# Designing a small binder for a response regulator, edit by edit

What is the target? It is a response regulator from the bacterium *Microvirga massiliensis*, a member of a family of signalling proteins that typically switch state when an aspartate is phosphorylated. Every structure and outcome described here is computed rather than measured, so each statement about binding is a model's forecast.

Target sequence: MKPICSRSAFLVAEDDEMLCEMISLFLTKLKYEVIITARGEEALSILEYGEDIAGLYTDIHLGGRVDGWELGAAFHNRWPARPIVYASSRAQSLERVAPTGLFLQKPFALARLTAALMALQADLHLESA

Where does the binder sit? It covers one face of a target helix, including E17, M18, L19, E21, M22, S24, L25, F26 and K29, and the nearby stretch K106, P107, F108, A109 and L110. The face is mostly greasy, with two acids (E17, E21) on it and a lysine (K29) at one end.

The starting binder has 80 residues. Its helices 2 and 3 and the loop before helix 2 make the contacts.

Starting binder sequence: MSSAEARKEILKLARKFEKRMRKLGKFAGFDPELLEKALKKKRRYLLKFAPLPGAIEKARKSMKLFEKYMFSPEEIKGFN

Backbone model:
């Protein structure tokens, strides 16, 4: 059962426009409000000062000083139980994947992303934004 | 090839691609409403290649990548 109280925000840190649009379609179907950013520094600011964030998707490489590992760590530190998806076109060591994290090597079927989020959302019951 | 000619060719390729995606979607049991929304966005995105060098090759690569994000390797292989 999905919460009805409010739409939860999902942060997407990705600089590929088409992939952002596709991820947004899938997340919107899950009733998330989607916040898109192409830069790690902007994403980090949103995590520090922004609204309640229900989950994070981040590319490892964002073309700046802040990468997806740093974003994942900052997000996990603030919301330890919430999901993180890390994505990369390259193989990565999984040592830095947060306990609530999933690593997806690009390209990946977006159904894998949404299935993982649906499973977590069912476990949370009424955790609202 | 002019931008206008590239645009025409991309639209031709997109229509053929979209027909294939709908058949694959039906085969795989993909949510048809979600697929149609994704195809509409993809067509708009593909047209952005028209003024670029290598427009047709870029469009073909982009279509192949879209297929991989929408469907699993098992679904694609089973359909082919």
């Amino acid at each position: 059962m999905k919460p009805i109280c409010s739409r939860s925000a999902f942060l997407v840190a990705e600089d590929d426009e088409m992939l952002c649009e596709m991820i947004s379609l899938f997340l919107t179907k899950l009733k998330y409000e989607v916040i898109i950013t192409a830069r790690g520094e902007e994403a980090l600011s949103i995590l520090e000062y922004g609204e309640d964030i229900a989950g994070l998707y981040t590319d490892i490489h964002l073309g700046g000083r802040v990468d997806g590992w740093e974003l994942g760590a900052a997000f996990h530190n603030r919301w330890p139980a919430r999901p993180i998806v890390y994505a990369s076109s390259r193989a990565q060591s999984l040592e830095r994947v947060a306990p609530t994290g999933l690593f997806l090597q690009k390209p990946f079927a977006l159904a894998r992303l949404t299935a993982a989020l649906m499973a977590l959302q069912a476990d949370l019951h009424l955790e609202s934004a | 090839m002019s931008s206008a000619e590239a645009r025409k060719e991309i639209l031709k390729l997109a229509r053929k691609f979209e027909k294939r995606m709908r058949k694959l979607g039906k085969f795989a049991g993909f949510d048809p409403e979600l697929l149609e929304k994704a195809l509409k966005k993809k067509r708009r995105y593909l047209l952005k290649f028209a003024p670029l060098p290598g427009a047709i090759e870029k469009a073909r690569k982009s279509m192949k990548l879209f297929e991989k994000y929408m469907f699993s390797p098992e679904e694609i292989k089973g359909f082919n």

## Helix 2 and helix 3 against the target helix

What happens when three helix 2 residues of the binder change together, with edits K37L, K41E and Y45R? The set is predicted to be severely damaging, and the baseline stays as it is. Before the step, K37 and K41 lie against target L25, and Y45 covers E17 and M18. Afterwards the model settles on no reliable placement. E41 would bring an acid towards acidic E21, a plausible source of trouble, but the three effects cannot be separated.

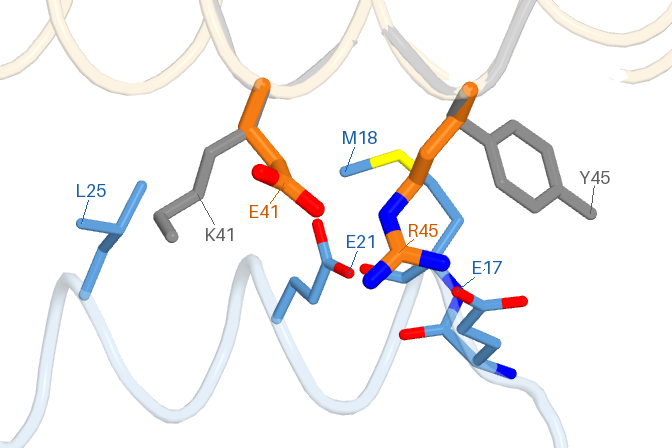
Close-up of Y45R and K41E laid onto the earlier pose, with target E17, M18, E21 and L25 (old side chains gray, new ones orange, target residues blue). Throughout, dashed lines are the polar contacts of just the one model drawn; some don't hold up in repeat predictions, and the text doesn't count them.

Can a larger aromatic help at position 66 in helix 3, through the single edit F66W? It comes out ahead in the prediction, and W66 joins the baseline. F66 rests on target M22 alone; W66 reaches both M18 and M22, and its neighbours L65 and Y69 now touch M18 too. The likely reason is size: a broader ring covers more of a methionine-rich surface.

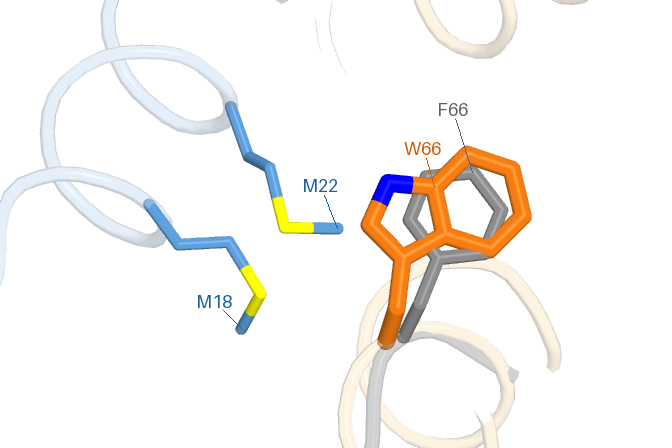
Close-up of F66W with target M18 and M22.

What if helix 2 gains a ring while helix 3 loses a hydroxyl, with K41Y and Y69F? The pair is predicted to impair binding by a wide margin, so the baseline keeps K41 and Y69. K41 only grazes target E21 and L25, whereas Y69 lies over M18, L19, M22, P107, F108 and L110, and its backbone hydrogen-bonds with that of L110. The new complex has no dependable pose. Losing a positive charge near E21 may contribute, but the step doesn't isolate either edit.

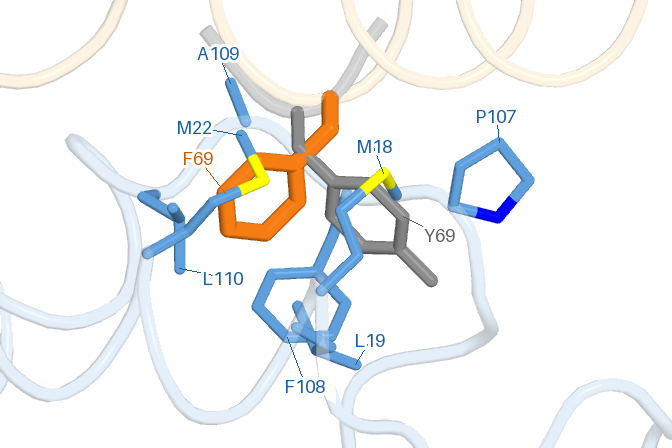
Close-up of Y69F laid onto the earlier pose, with target M18, L19, M22, P107, F108, A109 and L110.

Do uncharged or slimmer side chains serve as well, in the combination D31Q, K42Q and W66M? They come out behind in the prediction, by a clear but not extreme margin, and are not kept. Q31, in the loop before helix 2, replaces a salt bridge to target K29 with a hydrogen bond. Q42 and M66 largely lose their hold on M18 and M22. A new salt bridge from binder K41 to E21 doesn't make up the difference. Weaker charge pairing and reduced greasy cover both fit, in unknown shares.

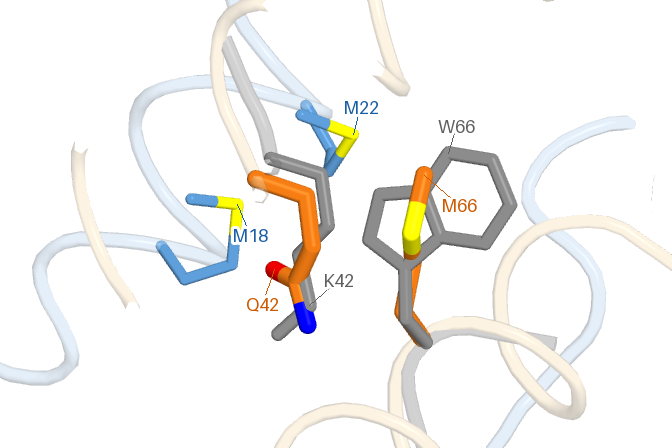
Close-up of W66M and K42Q with target M18 and M22.

## Helix 3, the loop before helix 2, and position 68

Could a charge replace grease beside position 66, with L65R and W66F made together? The prediction is strongly damaging, and the baseline is unchanged. L65 had packed against target M18 and P107; R65 instead forms a salt bridge with D16. F66 keeps M22 but gives up M18, and Y69 loses M18 as well. One new charge pair seems a poor trade for that much greasy contact, though the two edits cannot be judged separately.

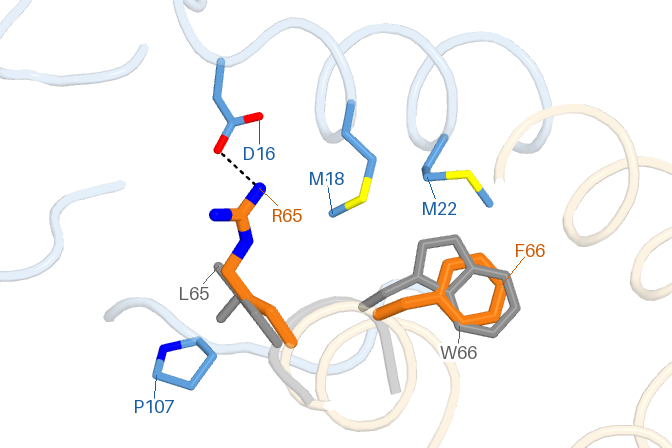
Close-up of L65R and W66F with target D16, M18, M22 and P107.

How does the binder take K37M and K48N in helix 2 alongside W66F in helix 3? Badly: the trio is predicted to impair binding greatly, and none of it is carried forward. In the baseline, K37 lies on target L25, K48 pairs with the acid E17, and W66 spans M18 and M22. The altered binder finds no trustworthy placement. N48 cannot offer the charge that E17 attracts, which may matter, but blame cannot be divided.

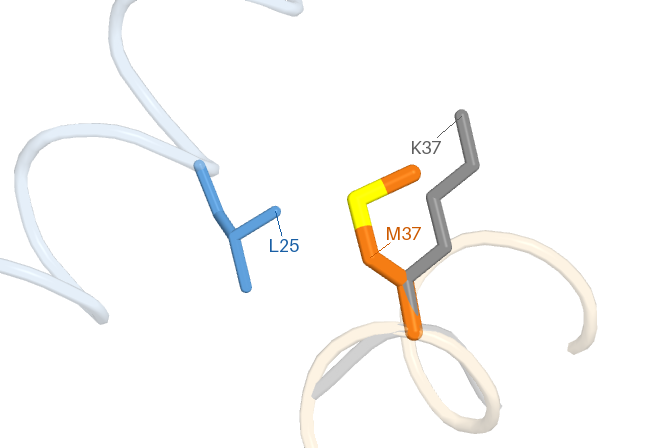
Close-up of K37M laid onto the earlier pose, with target L25.

What do greasier side chains do at the start of helix 2 and in the loop before it, with A38V and D31F? Together they fall far behind in the prediction, and the baseline holds. D31 makes a salt bridge with target K29, while A38 makes only marginal contact with L25. With both edits, the pose is no longer reliable. F31 has no negative charge to offer K29, a reasonable suspect, though A38V is not cleared.

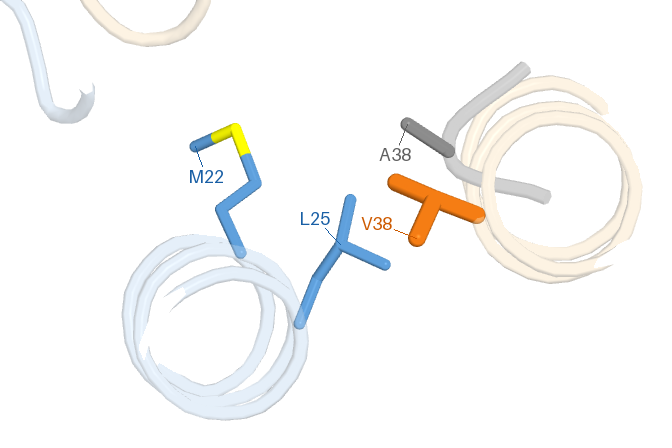
Close-up of A38V with target M22 and L25.

Does the charge at position 68 in helix 3 matter, tested by K68Q alone? The edit is predicted to be damaging, to a moderate degree, and K68 stays. Yet lysine and glutamine both rest against target P107, so the listed contacts don't explain the drop.

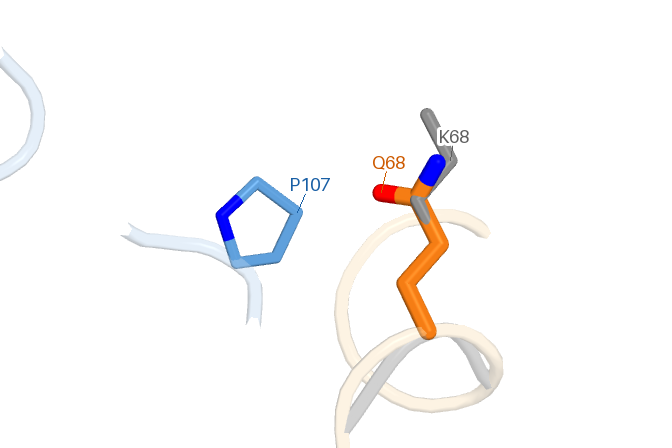
Close-up of K68Q with target P107.

## Position 41 and its surroundings

Is arginine a better positive residue at position 41, when K41R in helix 2 arrives with F17H in helix 1? The pair is predicted to be advantageous, and the baseline now carries H17 and R41 as well as W66. K41 had only brushed target E21 and L25; R41's side chain hydrogen-bonds to the backbone of E21 and packs on L25. Some contact with M18, from K42 and Y69, disappears. Position 17 has no steady target contact before or after, so the visible gain is at R41, but the step doesn't prove that R41 alone is responsible.

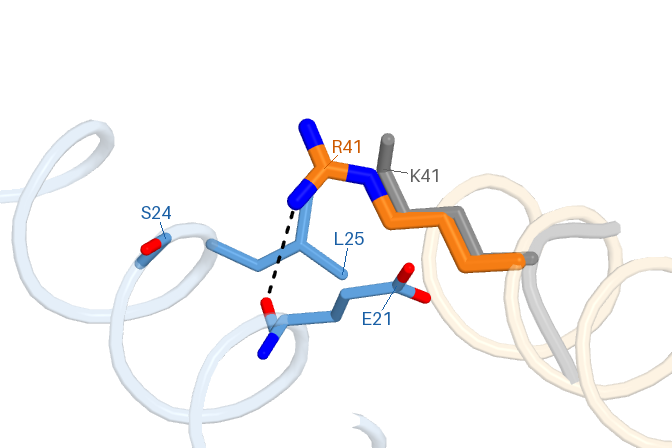
Close-up of K41R with target E21, S24 and L25.

Can the greasy core be reshaped with L34F in helix 2 plus L65M and W66Y in helix 3? This set is predicted to be heavily damaging, and the baseline remains. L34 had sat on target L25 and F26, L65 on M18 and P107, and W66 on M18 and M22. No confident arrangement emerges for the replacements. All three remain largely greasy, so a misfit in shape is possible, but which edit causes it is unknown.

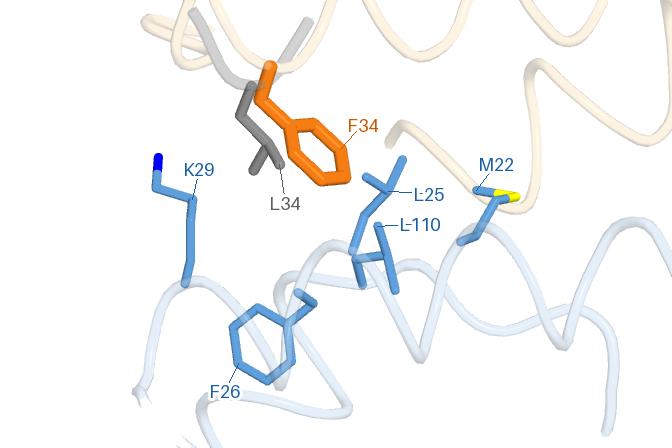
Close-up of L34F with target M22, L25, F26, K29 and L110.

What if position 41 returns to lysine while helix 3 gains a ring, with R41K and S62F? The combination comes out behind in the prediction, clearly though not drastically, and is dropped. K41 now forms a salt bridge with target E21 but no longer packs on L25. F62 gains M18, while L65 and W66 lose it. The new ring may simply compete for the same methionine, but R41K could also contribute.

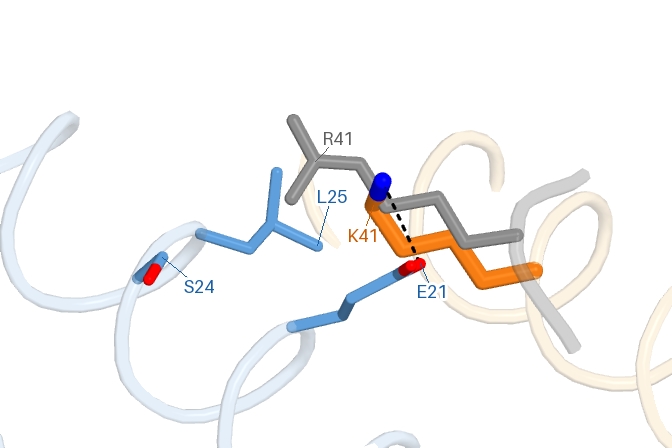
Close-up of R41K with target E21, S24 and L25.

Does position 37 in helix 2 need its positive charge, given K37E on its own? The edit is predicted to be tolerated, with about the same result, so the baseline keeps K37. Both side chains pack on target L25. The contact probably relies on their carbon-rich portions more than on the sign of the charge.

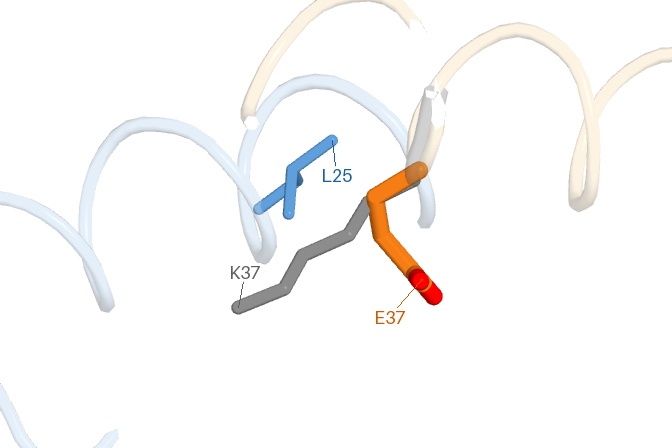
Close-up of K37E with target L25.

What follows from changing R44N and K48E in helix 2 and Y69R in helix 3 at once? Binding is predicted to be impaired severely, and nothing is kept. R44 only skims target E21, but K48 pairs with E17, and Y69 covers L19, M22, P107, F108 and L110. The pose becomes unreliable. E48 would set acid against acid at E17, a likely penalty, though the large change at Y69 is an equally open suspect.

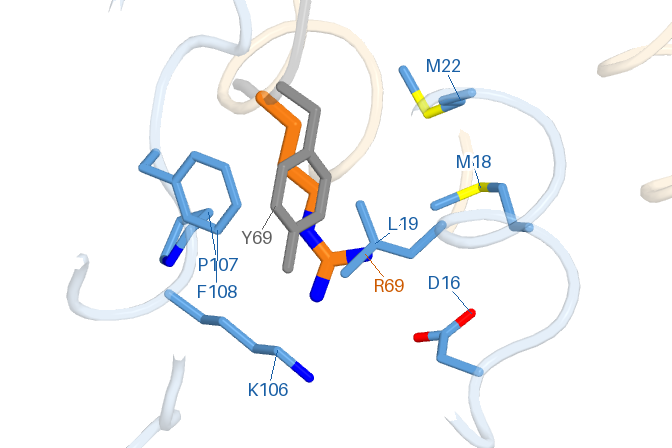
Close-up of Y69R laid onto the earlier pose, with target D16, M18, L19, M22, K106, P107 and F108.

## Helix 3's outer edge and the loops

Does K68Q behave the same way now that the baseline contains H17 and R41? This time it is predicted to be tolerated, making no real difference, and K68 is retained. The contact with target P107 persists, as it did earlier. The edit's effect therefore appears to depend on the rest of the binder, and the contacts don't show how.

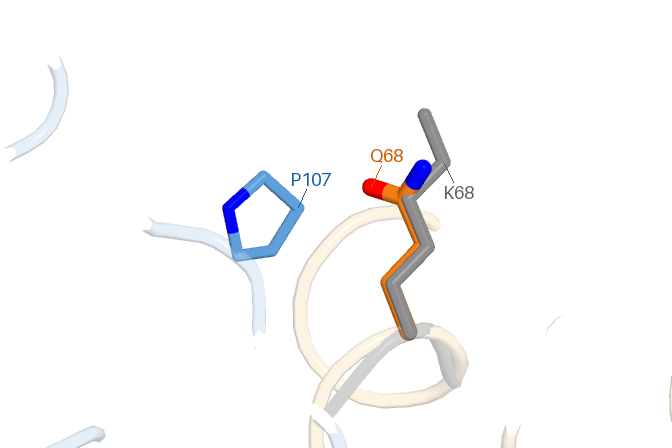
Close-up of K68Q with target P107.

Can R41Y in helix 2, K68I in helix 3 and S72M in the loop after it add useful surface? Their combination is predicted to be strongly damaging, and the baseline stands. Y41 touches target E21 but loses R41's hydrogen bond and its packing on L25. I68 keeps P107, and M72 gains A109, A111 and R112. The extra contact evidently doesn't compensate; the missing positive charge beside E21 may be one reason.

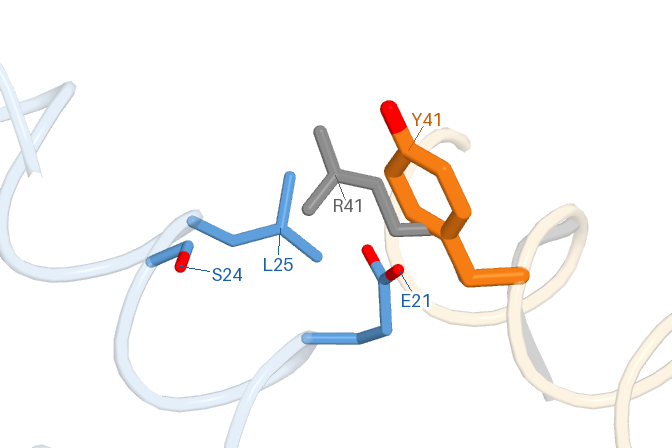
Close-up of R41Y with target E21, S24 and L25.

What does a lysine do in the binder's loop ahead of helix 2, through G29K? Almost nothing: the edit is predicted to be tolerated, and the baseline keeps G29. Neither residue makes steady contact with the target, which fits the neutral result.

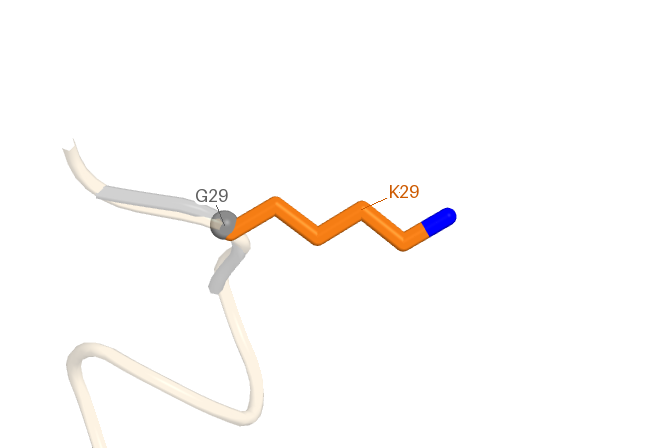
Close-up of G29K, with no target residue near enough to be drawn.

How much rests on the acid at position 31, when D31S is the only edit? A great deal, it seems: the edit is predicted to be severely damaging, and D31 stays. Its salt bridge with target K29 vanishes, leaving S31 with marginal contact. Serine is shorter and uncharged, so losing the attraction to K29 is the natural explanation.

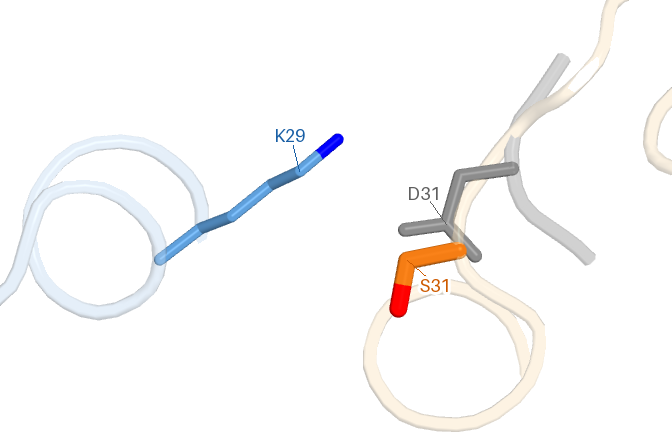
Close-up of D31S with target K29.

## Position 45 and the M18 and A109 contacts

Can a smaller greasy residue replace the tyrosine in helix 2, with Y45L, while helix 3 takes W66Y? The pair is predicted to impair binding greatly, and the baseline is unaltered. Y45 had covered target E17 and M18, and W66 had covered M18 and M22. The model offers no firm pose for the new pair. Both edits shrink side chains facing M18, which may leave it poorly covered, but neither is tested alone.

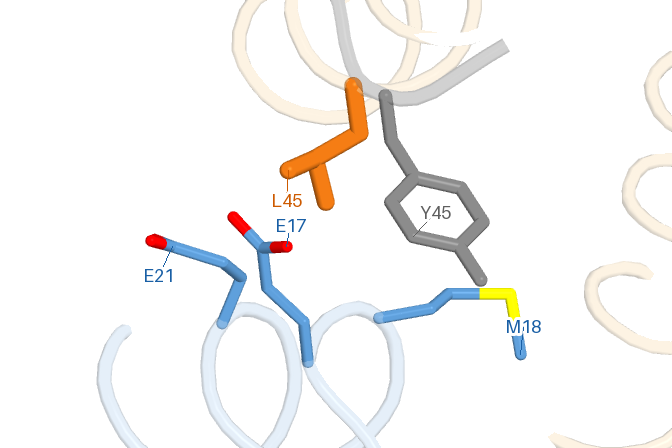
Close-up of Y45L with target E17, M18 and E21.

What comes of K42F in helix 2, G54N in a loop and S72T in the loop after helix 3? The trio comes out ahead in the prediction, and all three edits enter the baseline. K42 had no steady contact; F42 packs on target M18. T72 settles against A109, which S72 had only grazed, and Y69 regains M18. N54, like G54, stays clear of the target. Added greasy contact is the likely reason, without proof of which edit matters most.

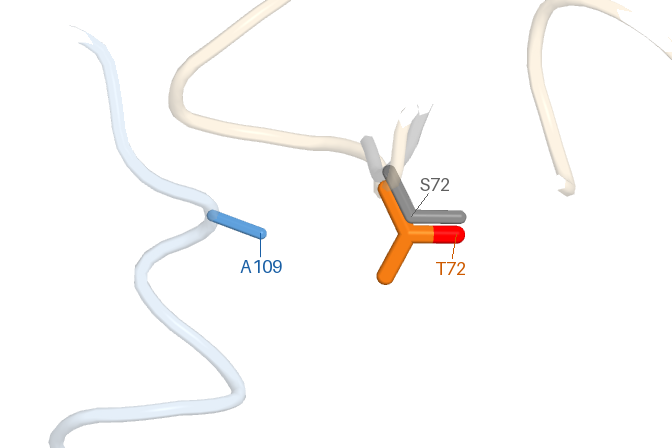
Close-up of S72T with target A109.

## What this target wants from a binder

Which design leads overall? It is the one just reached, with F17H, K41R, K42F, G54N, F66W and S72T, and it is predicted to bind far better than the start.

Final binder sequence: MSSAEARKEILKLARKHEKRMRKLGKFAGFDPELLEKALKRFRRYLLKFAPLPNAIEKARKSMKLWEKYMFTPEEIKGFN

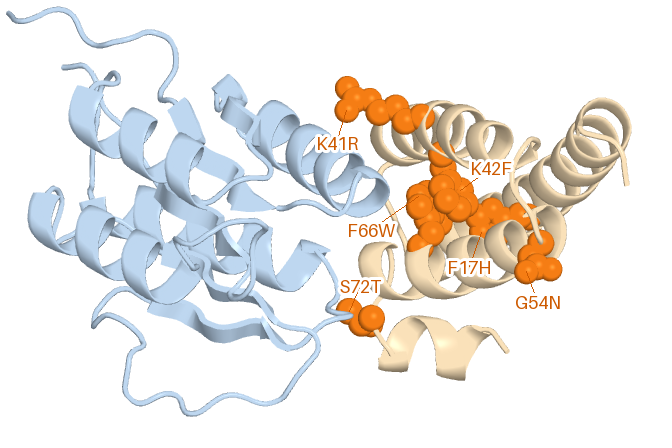
The whole final complex, with the target pale blue, the binder pale orange and the side chains that differ from the start shown as orange spheres.

What do the predictions favor? First, broad greasy cover over M18 and M22. W66 has the clearest support, since F66W was tested alone; smaller replacements appear only in losing combinations. F42 adds to M18, with less certainty because it arrived in company. L34, L65, Y45 and Y69 hold the rest of the greasy surface, and every combination that alters them fares worse, though none isolates them.

Second, charges that match. An acid at 31 facing K29 is strongly supported by D31S alone. Positive residues at 41 and 48 suit E21 and E17, with arginine looking promising at 41; acids there occur only in heavily losing groups, so avoiding them is sensible but not proven.

Where is there freedom? Position 37 accepts either charge against L25, G29 can change without consequence, and K68Q depends on its context. The predictions favor keeping the greasy cover and the charge pairs intact before seeking extra contacts at the edge.